Reading an antibody interface with an Orobanchaceae S-protein homolog

The target is an S-protein homolog from Orobanchaceae: MACSNFKNTLLFLFIIANLVHTPFASYLEIKKKCFLTSNVTVHVANMLSVNGPLLLHCRSKDDDLGIKTIGQNQEFRWTFCTNIWHTTKFWCTFQLGQKHQVIVAYEETVREFCKDNQCHWSARDDGIYLFDTEYYDWKSSY

The starting binder is an antibody Fv: VH: EVQLVESGGGLVQPGGSLRLSCAASGFTLSDYLMSWVRQAPGKGLEWVASIYANGGFTDYADSVKGRFTISADTSKNTAYLQMNSLRAEDTAVYYCARYGGEGTKSPLWGQGTLVTVSS VL: DIQMTQSPSSLSASVGDRVTITCRASQDIYDVLAWYQQKPGKAPKLLIYSADKLKSGVPSRFSGSGSGTDFTLTISSLQPEDFATYYCQQYILLPYTFGQGTKVEIK

This is the structural model for those sequences.
């Protein structure tokens, strides 16, 4: 009983330490305090079956999040405060091989489908999904 | 100050090879989408190739795919364009440009280097 | 590929004139558009990025507007050094594409 509890405690601490490490720090990230508005986090996951970097570039009128690549089964996420006029908008470009698309990753209409101000997009072989609903088909560059 | 300096242009015969260099200063080249854009005499601007070194991403225009290779040496903060099987229509001034930086960063261009392909 | 169409292809204007150049994208590029000035034998010089943001050191007589598919470069009072060719560029998706250029000539 005590030995089993001690092992479970060490495993729990090890899991917590790994969650605090760079790739899992998001689980323990302190929610930012927004003045008069909501704190929103958008997640973009690479769920494509092709093993290659998904090129991602997300930006708004005032913020450019910079070019990123997302590895297979990995995600990029960011947190922001909405503005008091409800006009905050982020668009994201996706590119891998000949597949590409530009989506509106956040605007107030998208927020209506987010859960606890968490918005989960995924790039899949047949399109780009918000949670389990496909919103965008891929386009071909050529 | 931030800048890009192209070099390696010159006169070359059709079927020949040339390597262009784009030396970056004032920023870390591997954090950005580095691009080559060319302009043939009297013509407009045409994108040629791009590299995002930190992400392992490259892409090429159809007109150069299979003949040109874009690469980067992060230790020298320099991008390269290896041009093989050159054709007369590859004659142009080649510009290096930086895109895709975090924050509100504008595109950055170099001065260009002339490549002439003729017999 | 995103096609960029500039209008006009050329124009003649006098010093002091207000000059307007338009650029149309074949699909929504939001505000991810740049304007360049190019003089013969020189590299393109960035004037405007993100559709309406003035590059540092560029005179305030230059301004950009538009979003989506329709964009405008305006020179409020043309100066002698403004006679050049102007290009728009979308940089939202590869391949990056440019307008065919607008040559602004002295009248």
């Amino acid at each position: 009983m005590a030995c089993s509890n001690f092992k479970n405690t060490l495993l729990f601490l090890f899991i917590i330490a790994n969650l605090v490490h760079t790739p899992f720090a998001s689980y323990l990230e302190i929610k930012k305090k927004c003045f008069l508005t909501s704190n929103v986090t958008v997640h973009v996951a690479n769920m494509l079956s092709v093993n290659g970097p998904l090129l991602l570039h997300c930006r708004s009128k005032d913020d450019d999040l910079g070019i990123k690549t997302i590895g297979q089964n990995q995600e990029f996420r960011w947190t922001f405060c909405t503005n008091i006029w409800h006009t905050t908008k982020f668009w994201c470009t996706f590119q891998l091989g000949q597949k590409h698309q530009v989506i509106v990753a956040y605007e107030e209409t998208v927020r209506e489908f987010c859960k606890d101000n968490q918005c989960h997009w995924s790039a899949r072989d047949d399109g780009i999904y918000l949670f389990d609903t496909e919103y965008y088909d891929w386009k071909s560059s050529y | 100050e931030v800048q890009l300096v192209e070099s390696g242009g010159g006169l070359v015969q059709p079927g020949g090879s040339l390597r262009l260099s784009c030396a970056a200063s004032g920023f870390t080249l591997s954090d950005y989408l580095m691009s080559w854009v060319r302009q043939a005499p009297g013509k407009g601007l045409e994108w040629v190739a791009s590299i995002y070194a930190n992400g392992g991403f490259t892409d090429y225009a159809d007109s150069v795919k299979g003949r040109f290779t874009i690469s980067a040496d992060t230790s020298k903060n320099t991008a390269y364009l290896q041009m093989n099987s050159l054709r007369a229509e590859d004659t142009a001034v080649y510009y290096c440009a930086r895109y895709g930086g975090e924050g509100t960063k504008s595109p950055l261009w170099g001065q260009g280097t002339l490549v002439t392909v003729s017999s | 590929d995103i096609q960029m169409t500039q209008s006009p292809s050329s124009l003649s204007a006098s010093v002091g004139d207000r000059v307007t150049i338009t650029c149309r994208a074949s699909q929504d590029i939001y505000d991810v558009l740049a304007w360049y000035q190019q003089k013969p034998g020189k590299a393109p010089k960035l004037l405007i990025y993100s559709a309406d943001k003035l590059k540092s050191g560029v005179p305030s007589r230059f301004s950009g507007s538009g979003s989506g598919t329709d964009f405008t470069l305006t020179i409020s009072s043309l100066q002698p050094e403004d006679f050049a060719t102007y290009y728009c560029q979308q940089y939202i998706l590869l391949p990056y594409t440019f307008g065919q250029g607008t040559k602004v000539e002295i009248k």

The site combines strand residues, including Leu55, Arg59, Trp91, Thr93 and Val102, with a loop running from Ser60 to Ile67. Binder residues always carry VH or VL, and unmarked residues are the target's. Numbering is sequential along each chain. Every structure and every effect on binding here comes from computation, not experiment.

1. Problem: VH Gly56 grazes Pro53, while VL Leu93 rests against Thr93, His100 and Val102. True or false: VH G56R + VL L93G strengthens predicted binding. Solution: False; predicted binding gets weaker. The arginine finds no lasting partner, and the glycine only brushes Thr93. Losing the leucine's nonpolar surface is a plausible cause, though the paired substitutions cannot be judged separately.

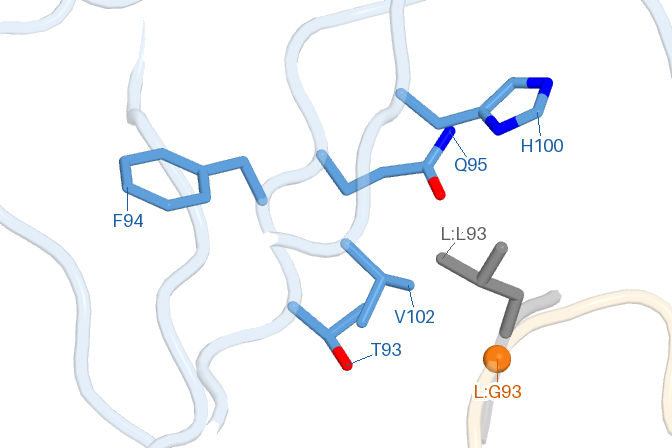
VL L93G near Thr93, His100 and Val102, with the old side chain gray, the new one orange and target residues blue. Throughout, dashed lines are the polar contacts of just the one model drawn; a bond that most other predictions lack is treated as absent in the text.

2. Problem: VL Tyr30, in CDR-L1, lies against Trp91, Val102 and Val104. Could you tell me whether VL Y30G is likely to hurt the interaction? Solution: Yes, it is predicted to hurt a great deal. Glycine keeps no steady hold on the target, and VL Lys53 loses its hydrogen bond to the Lys61 backbone. The ring probably matters because it covers a hydrophobic patch that glycine leaves bare.

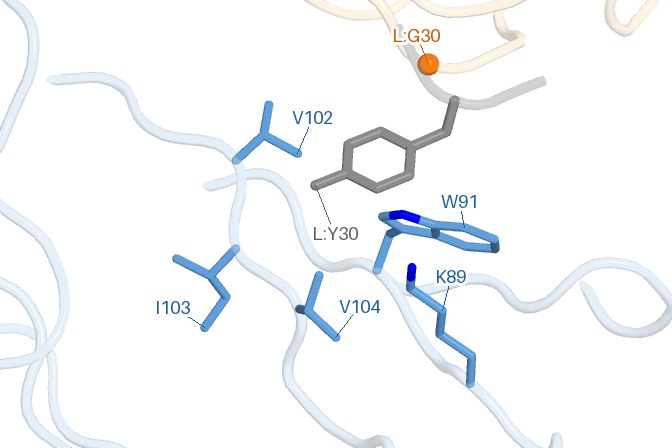
VL Y30G beside Trp91, Val102 and Val104.

3. Problem: VH Tyr32 skims Ile67, and VL Ile92 presses on Thr93 and Val102. Up, down or flat: predicted binding after VH Y32K + VL I92Q? Solution: Down, and sharply. The lysine has no stable contact, the glutamine hardly reaches the isoleucine's partners, and the backbone hydrogen bond between VH Gly100 and Ile67 disappears. Polar side chains may suit these nonpolar neighbors poorly, but either substitution could be responsible.

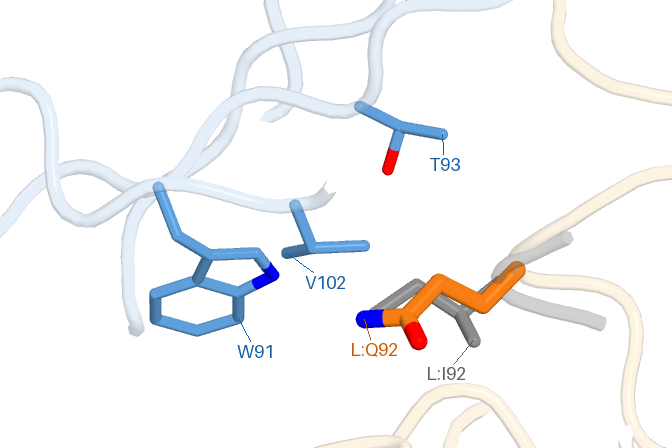
VL I92Q with Trp91, Thr93 and Val102.

4. Problem: VH Thr104 lightly touches Asp62, and VL Ile92 sits on Thr93 and Val102. True or false: VH T104A + VL I92F improves modelled binding. Solution: False; modelled binding weakens. The alanine makes no steady contact. Phenylalanine keeps the isoleucine's partners, but the binder shifts, and VH Leu33 and VH Tyr52 let go of Ile67. The larger ring may force that shift, although this mutant does not isolate it.

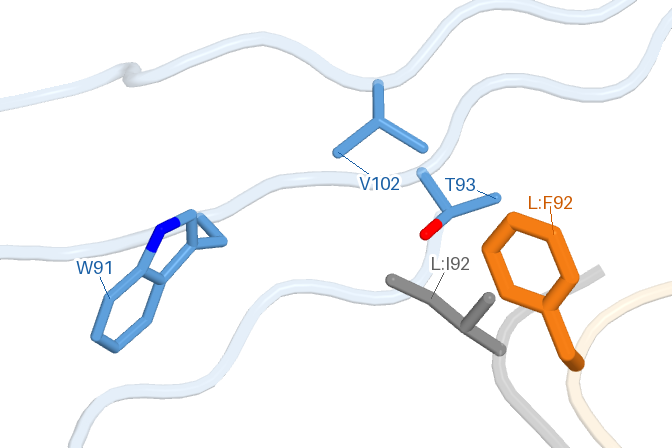
VL I92F with Trp91, Thr93 and Val102.

5. Problem: VL Ser50, in CDR-L2, has no regular target partner. Would you expect VL S50E to harm the interaction? Solution: No, the predicted interaction stays about the same. The glutamate lands near the like-charged Asp64, and VL Lys53 loses its bond to the Lys61 backbone. Both look unfavorable, so the contacts do not explain the tolerance.

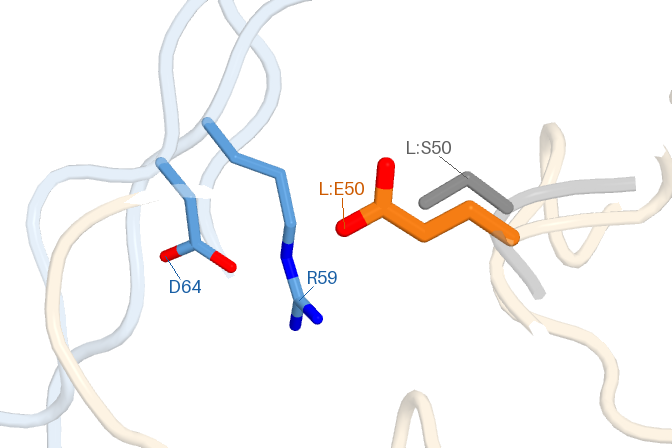
VL S50E near Arg59 and Asp64.

6. Problem: VL Val32, in CDR-L1, leans on Arg59 and Trp91. Up, down or flat: computed binding after VL V32D? Solution: Up. Aspartate forms a salt bridge with Arg59 and a hydrogen bond to Trp91, while still lying against that ring. Elsewhere, VH Lys105 gains a hydrogen bond to the Ser60 backbone. Arginine and tryptophan both carry hydrogen-bond donors, which a carboxylate probably satisfies as valine cannot. This mutant becomes the best design so far.

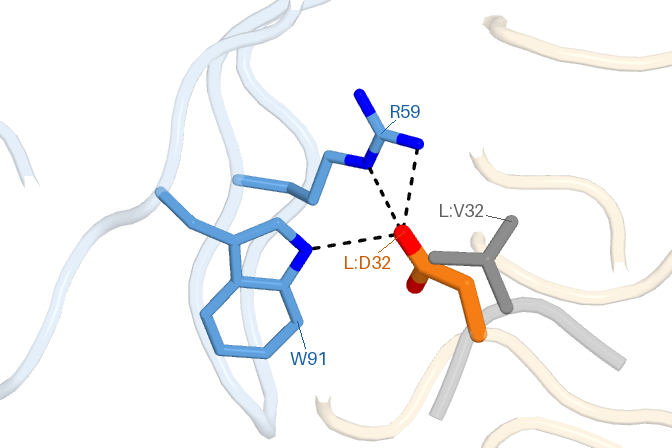
VL V32D with Arg59 and Trp91.

7. Problem: VH Asp59, in CDR-H2, makes no consistent contact. True or false: VH D59F tightens predicted binding. Solution: False; the prediction is essentially unchanged. The ring settles against Leu55 and Gln95, but VH Leu33 leaves Ile67, and VH Tyr52 leaves Lys68 and Thr69. Gains and losses may cancel, and the substitution is not kept.

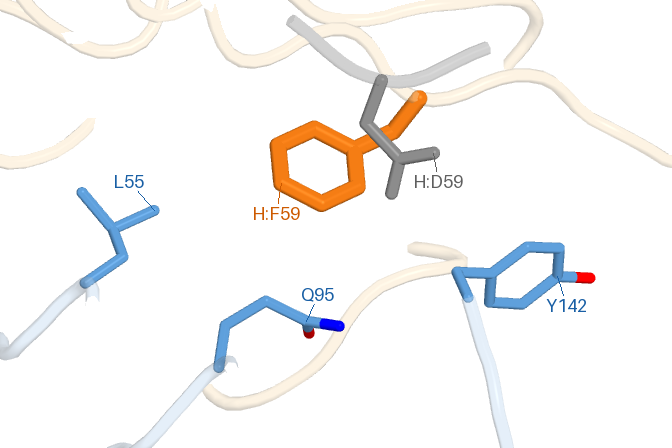
VH D59F with Leu55, Gln95 and Tyr142.

8. Problem: VL Asp31 touches Trp91 and forms a salt bridge with Lys61. Could you say whether VL D31S is likely to weaken the interaction? Solution: No, it is predicted to stay much the same. Serine keeps the Trp91 contact and gives up Lys61. That salt bridge seems to add little, perhaps because water competes for it. The aspartate stays.

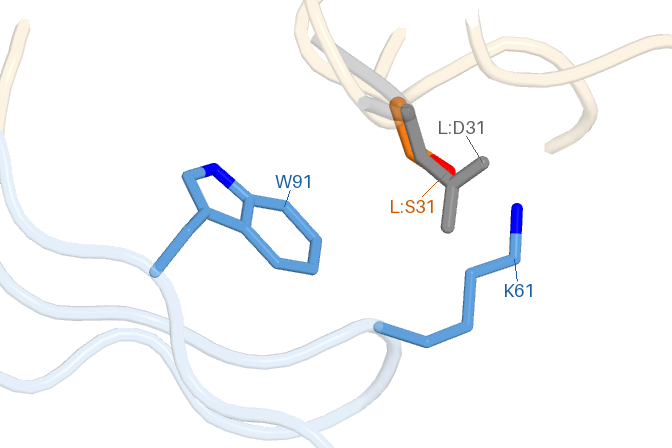
VL D31S with Lys61 and Trp91.

9. Problem: VH Gly101, in CDR-H3, just brushes Asp64 and Gly66. Up, down or flat: modelled binding after VH G101D? Solution: Down. The aspartate only grazes Asp64, and neighboring VH Gly100 loses its backbone hydrogen bond with Ile67. A negative charge is probably unwelcome beside the acidic run of Asp62, Asp63 and Asp64.

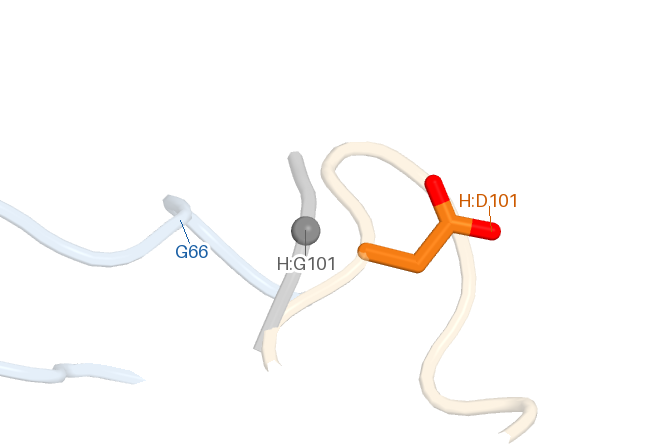
VH G101D near Gly66.

10. Problem: VH Lys105 lies along that acidic run and hydrogen-bonds to the Ser60 backbone. True or false: VH K105Y strengthens computed binding. Solution: False; computed binding hardly moves. Tyrosine holds no steady contact and the VH Gly100 bond to Ile67 goes, while the VL Ile92 backbone gains a hydrogen bond to Thr93. The lysine is retained, but it appears less important than its contacts suggest.

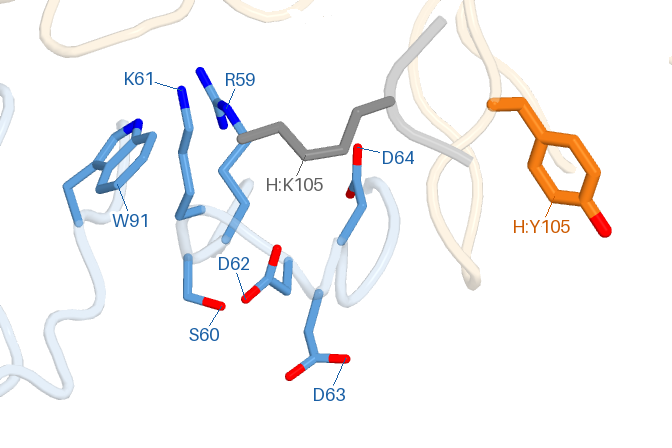
VH K105Y with Arg59, Trp91 and the loop from Ser60 to Asp64.

11. Problem: VH Tyr52 contacts Leu55, Ile67, Lys68 and Thr69 and hydrogen-bonds to the Ile67 backbone. VL Tyr30 covers Lys89, Trp91, Val102 and Val104. Is VH Y52L + VL Y30F likely to hurt the interaction? Solution: No, it is predicted to help. Leucine keeps only Ile67 and Lys68, while phenylalanine keeps all its predecessor's partners. The backbones of VH Gly55, VL Ile92 and VL Leu94 gain hydrogen bonds to Thr69, Thr93 and Gln95, respectively, although VH Gly100 and VH Lys105 lose theirs. The smaller side chains may let the surfaces settle together, but neither substitution can take the credit alone. Both enter the best design so far.

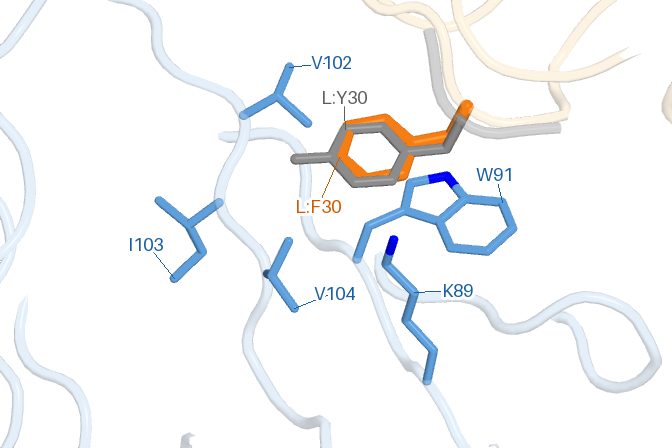
VL Y30F with Lys89, Trp91, Val102 and Val104.

12. Problem: VH Phe57, in CDR-H2, rests on Leu55. Up, down or flat: predicted binding after VH F57V? Solution: Flat. Valine merely skims Pro53 and Thr69, and VH Gly55 loses its bond to Thr69. New contacts with the stretch from Arg59 to Asp62 may compensate. The phenylalanine stays, though it seems dispensable.

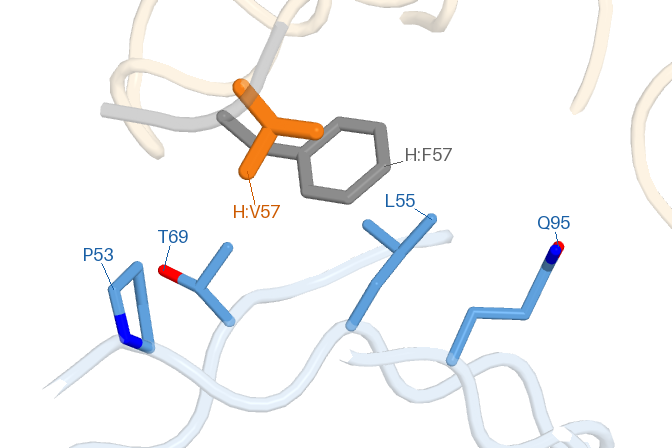
VH F57V with Pro53, Leu55, Thr69 and Gln95.

13. Problem: VL Phe30 covers Lys89, Trp91, Val102 and Val104, while VL Asp31 touches Trp91 and pairs with the charge of Lys61. True or false: VL F30Y + VL D31Y improves modelled binding. Solution: False; it is essentially unchanged. Both tyrosines keep the same neighbors, without the salt bridge. This suggests that either ring serves at VL position 30 and, as with serine, that VL position 31 needs no charge. Neither substitution is kept.

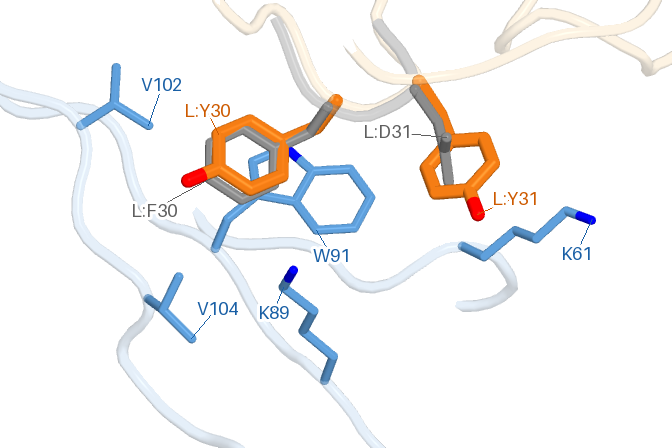
VL F30Y + VL D31Y with Lys61, Lys89, Trp91, Val102 and Val104.

14. Problem: VL Tyr91, in CDR-L3, makes only glancing contact with Arg59. Could you tell me whether VL Y91L is likely to damage the interaction? Solution: No, the prediction is that it helps. The leucine's backbone hydrogen-bonds to Arg59, VH Lys105 bonds to the backbones of Ser60 and Lys61, and VL Ser50 bonds to the Lys61 backbone. The effect is probably indirect, with a smaller side chain letting nearby loops fit better. This mutant is now the best design so far.

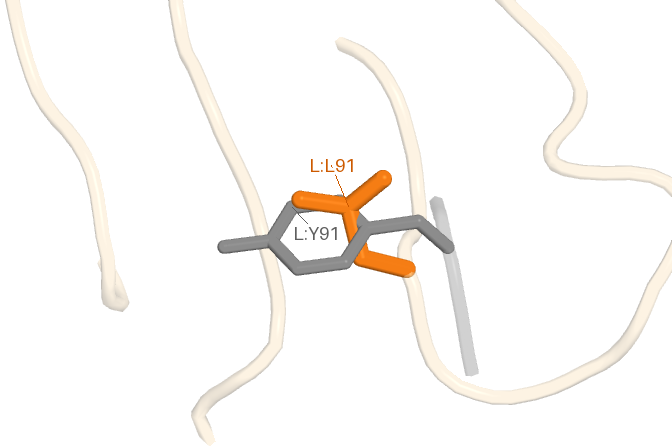
VL Y91L, with no target residue close enough to be drawn.

15. Problem: VH Gly101 still lies lightly against Asp64 and Gly66. Up, down or flat: computed binding after VH G101N? Solution: Flat, so the glycine stays. Asparagine only brushes Asp64. It resembles aspartate in size but is neutral, which points to charge as the trouble in mutant 9, although the surrounding design has since changed.

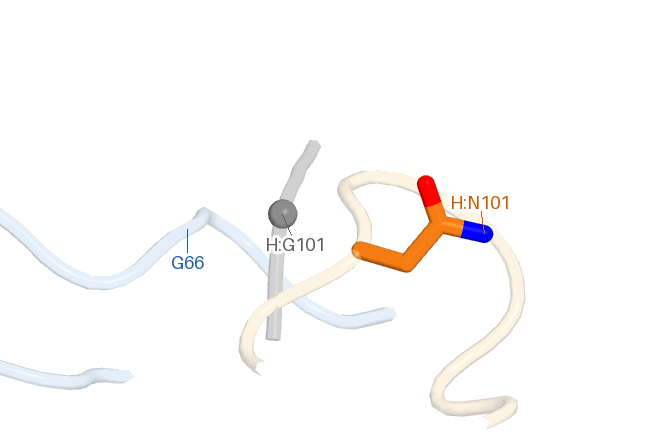
VH G101N near Gly66.

The best design overall is mutant 14, which carries VH Y52L + VL Y30F + VL V32D + VL Y91L. It is predicted to bind far better than the start, with a confidently modelled interface: VH: EVQLVESGGGLVQPGGSLRLSCAASGFTLSDYLMSWVRQAPGKGLEWVASILANGGFTDYADSVKGRFTISADTSKNTAYLQMNSLRAEDTAVYYCARYGGEGTKSPLWGQGTLVTVSS VL: DIQMTQSPSSLSASVGDRVTITCRASQDIFDDLAWYQQKPGKAPKLLIYSADKLKSGVPSRFSGSGSGTDFTLTISSLQPEDFATYYCQQLILLPYTFGQGTKVEIK

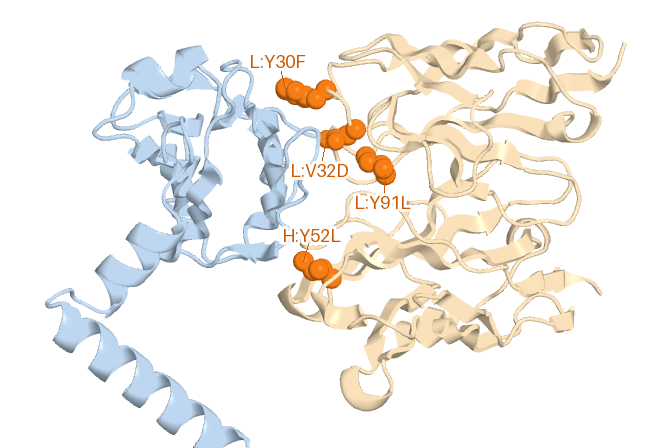
The final complex, with the target pale blue, the binder pale orange and side chains that differ from the start as orange spheres.

What does this target want from a binder? The predictions favor an aromatic ring at VL position 30, over Trp91, Val102 and Val104, and an aspartate at VL position 32, meeting Arg59 and Trp91. They favor leucine over tyrosine at VL position 91. On the evidence of paired substitutions only, they also favor leucine at VH position 52, beside Ile67, and keeping the aliphatic VL Ile92 and VL Leu93 near Thr93 and Val102. VL positions 31 and 50 and VH positions 57, 59 and 105 tolerate the replacements tried, without predicted gain. The predictions argue against stripping the ring from VL position 30 and against a negative charge at VH position 101, beside the target's acidic loop.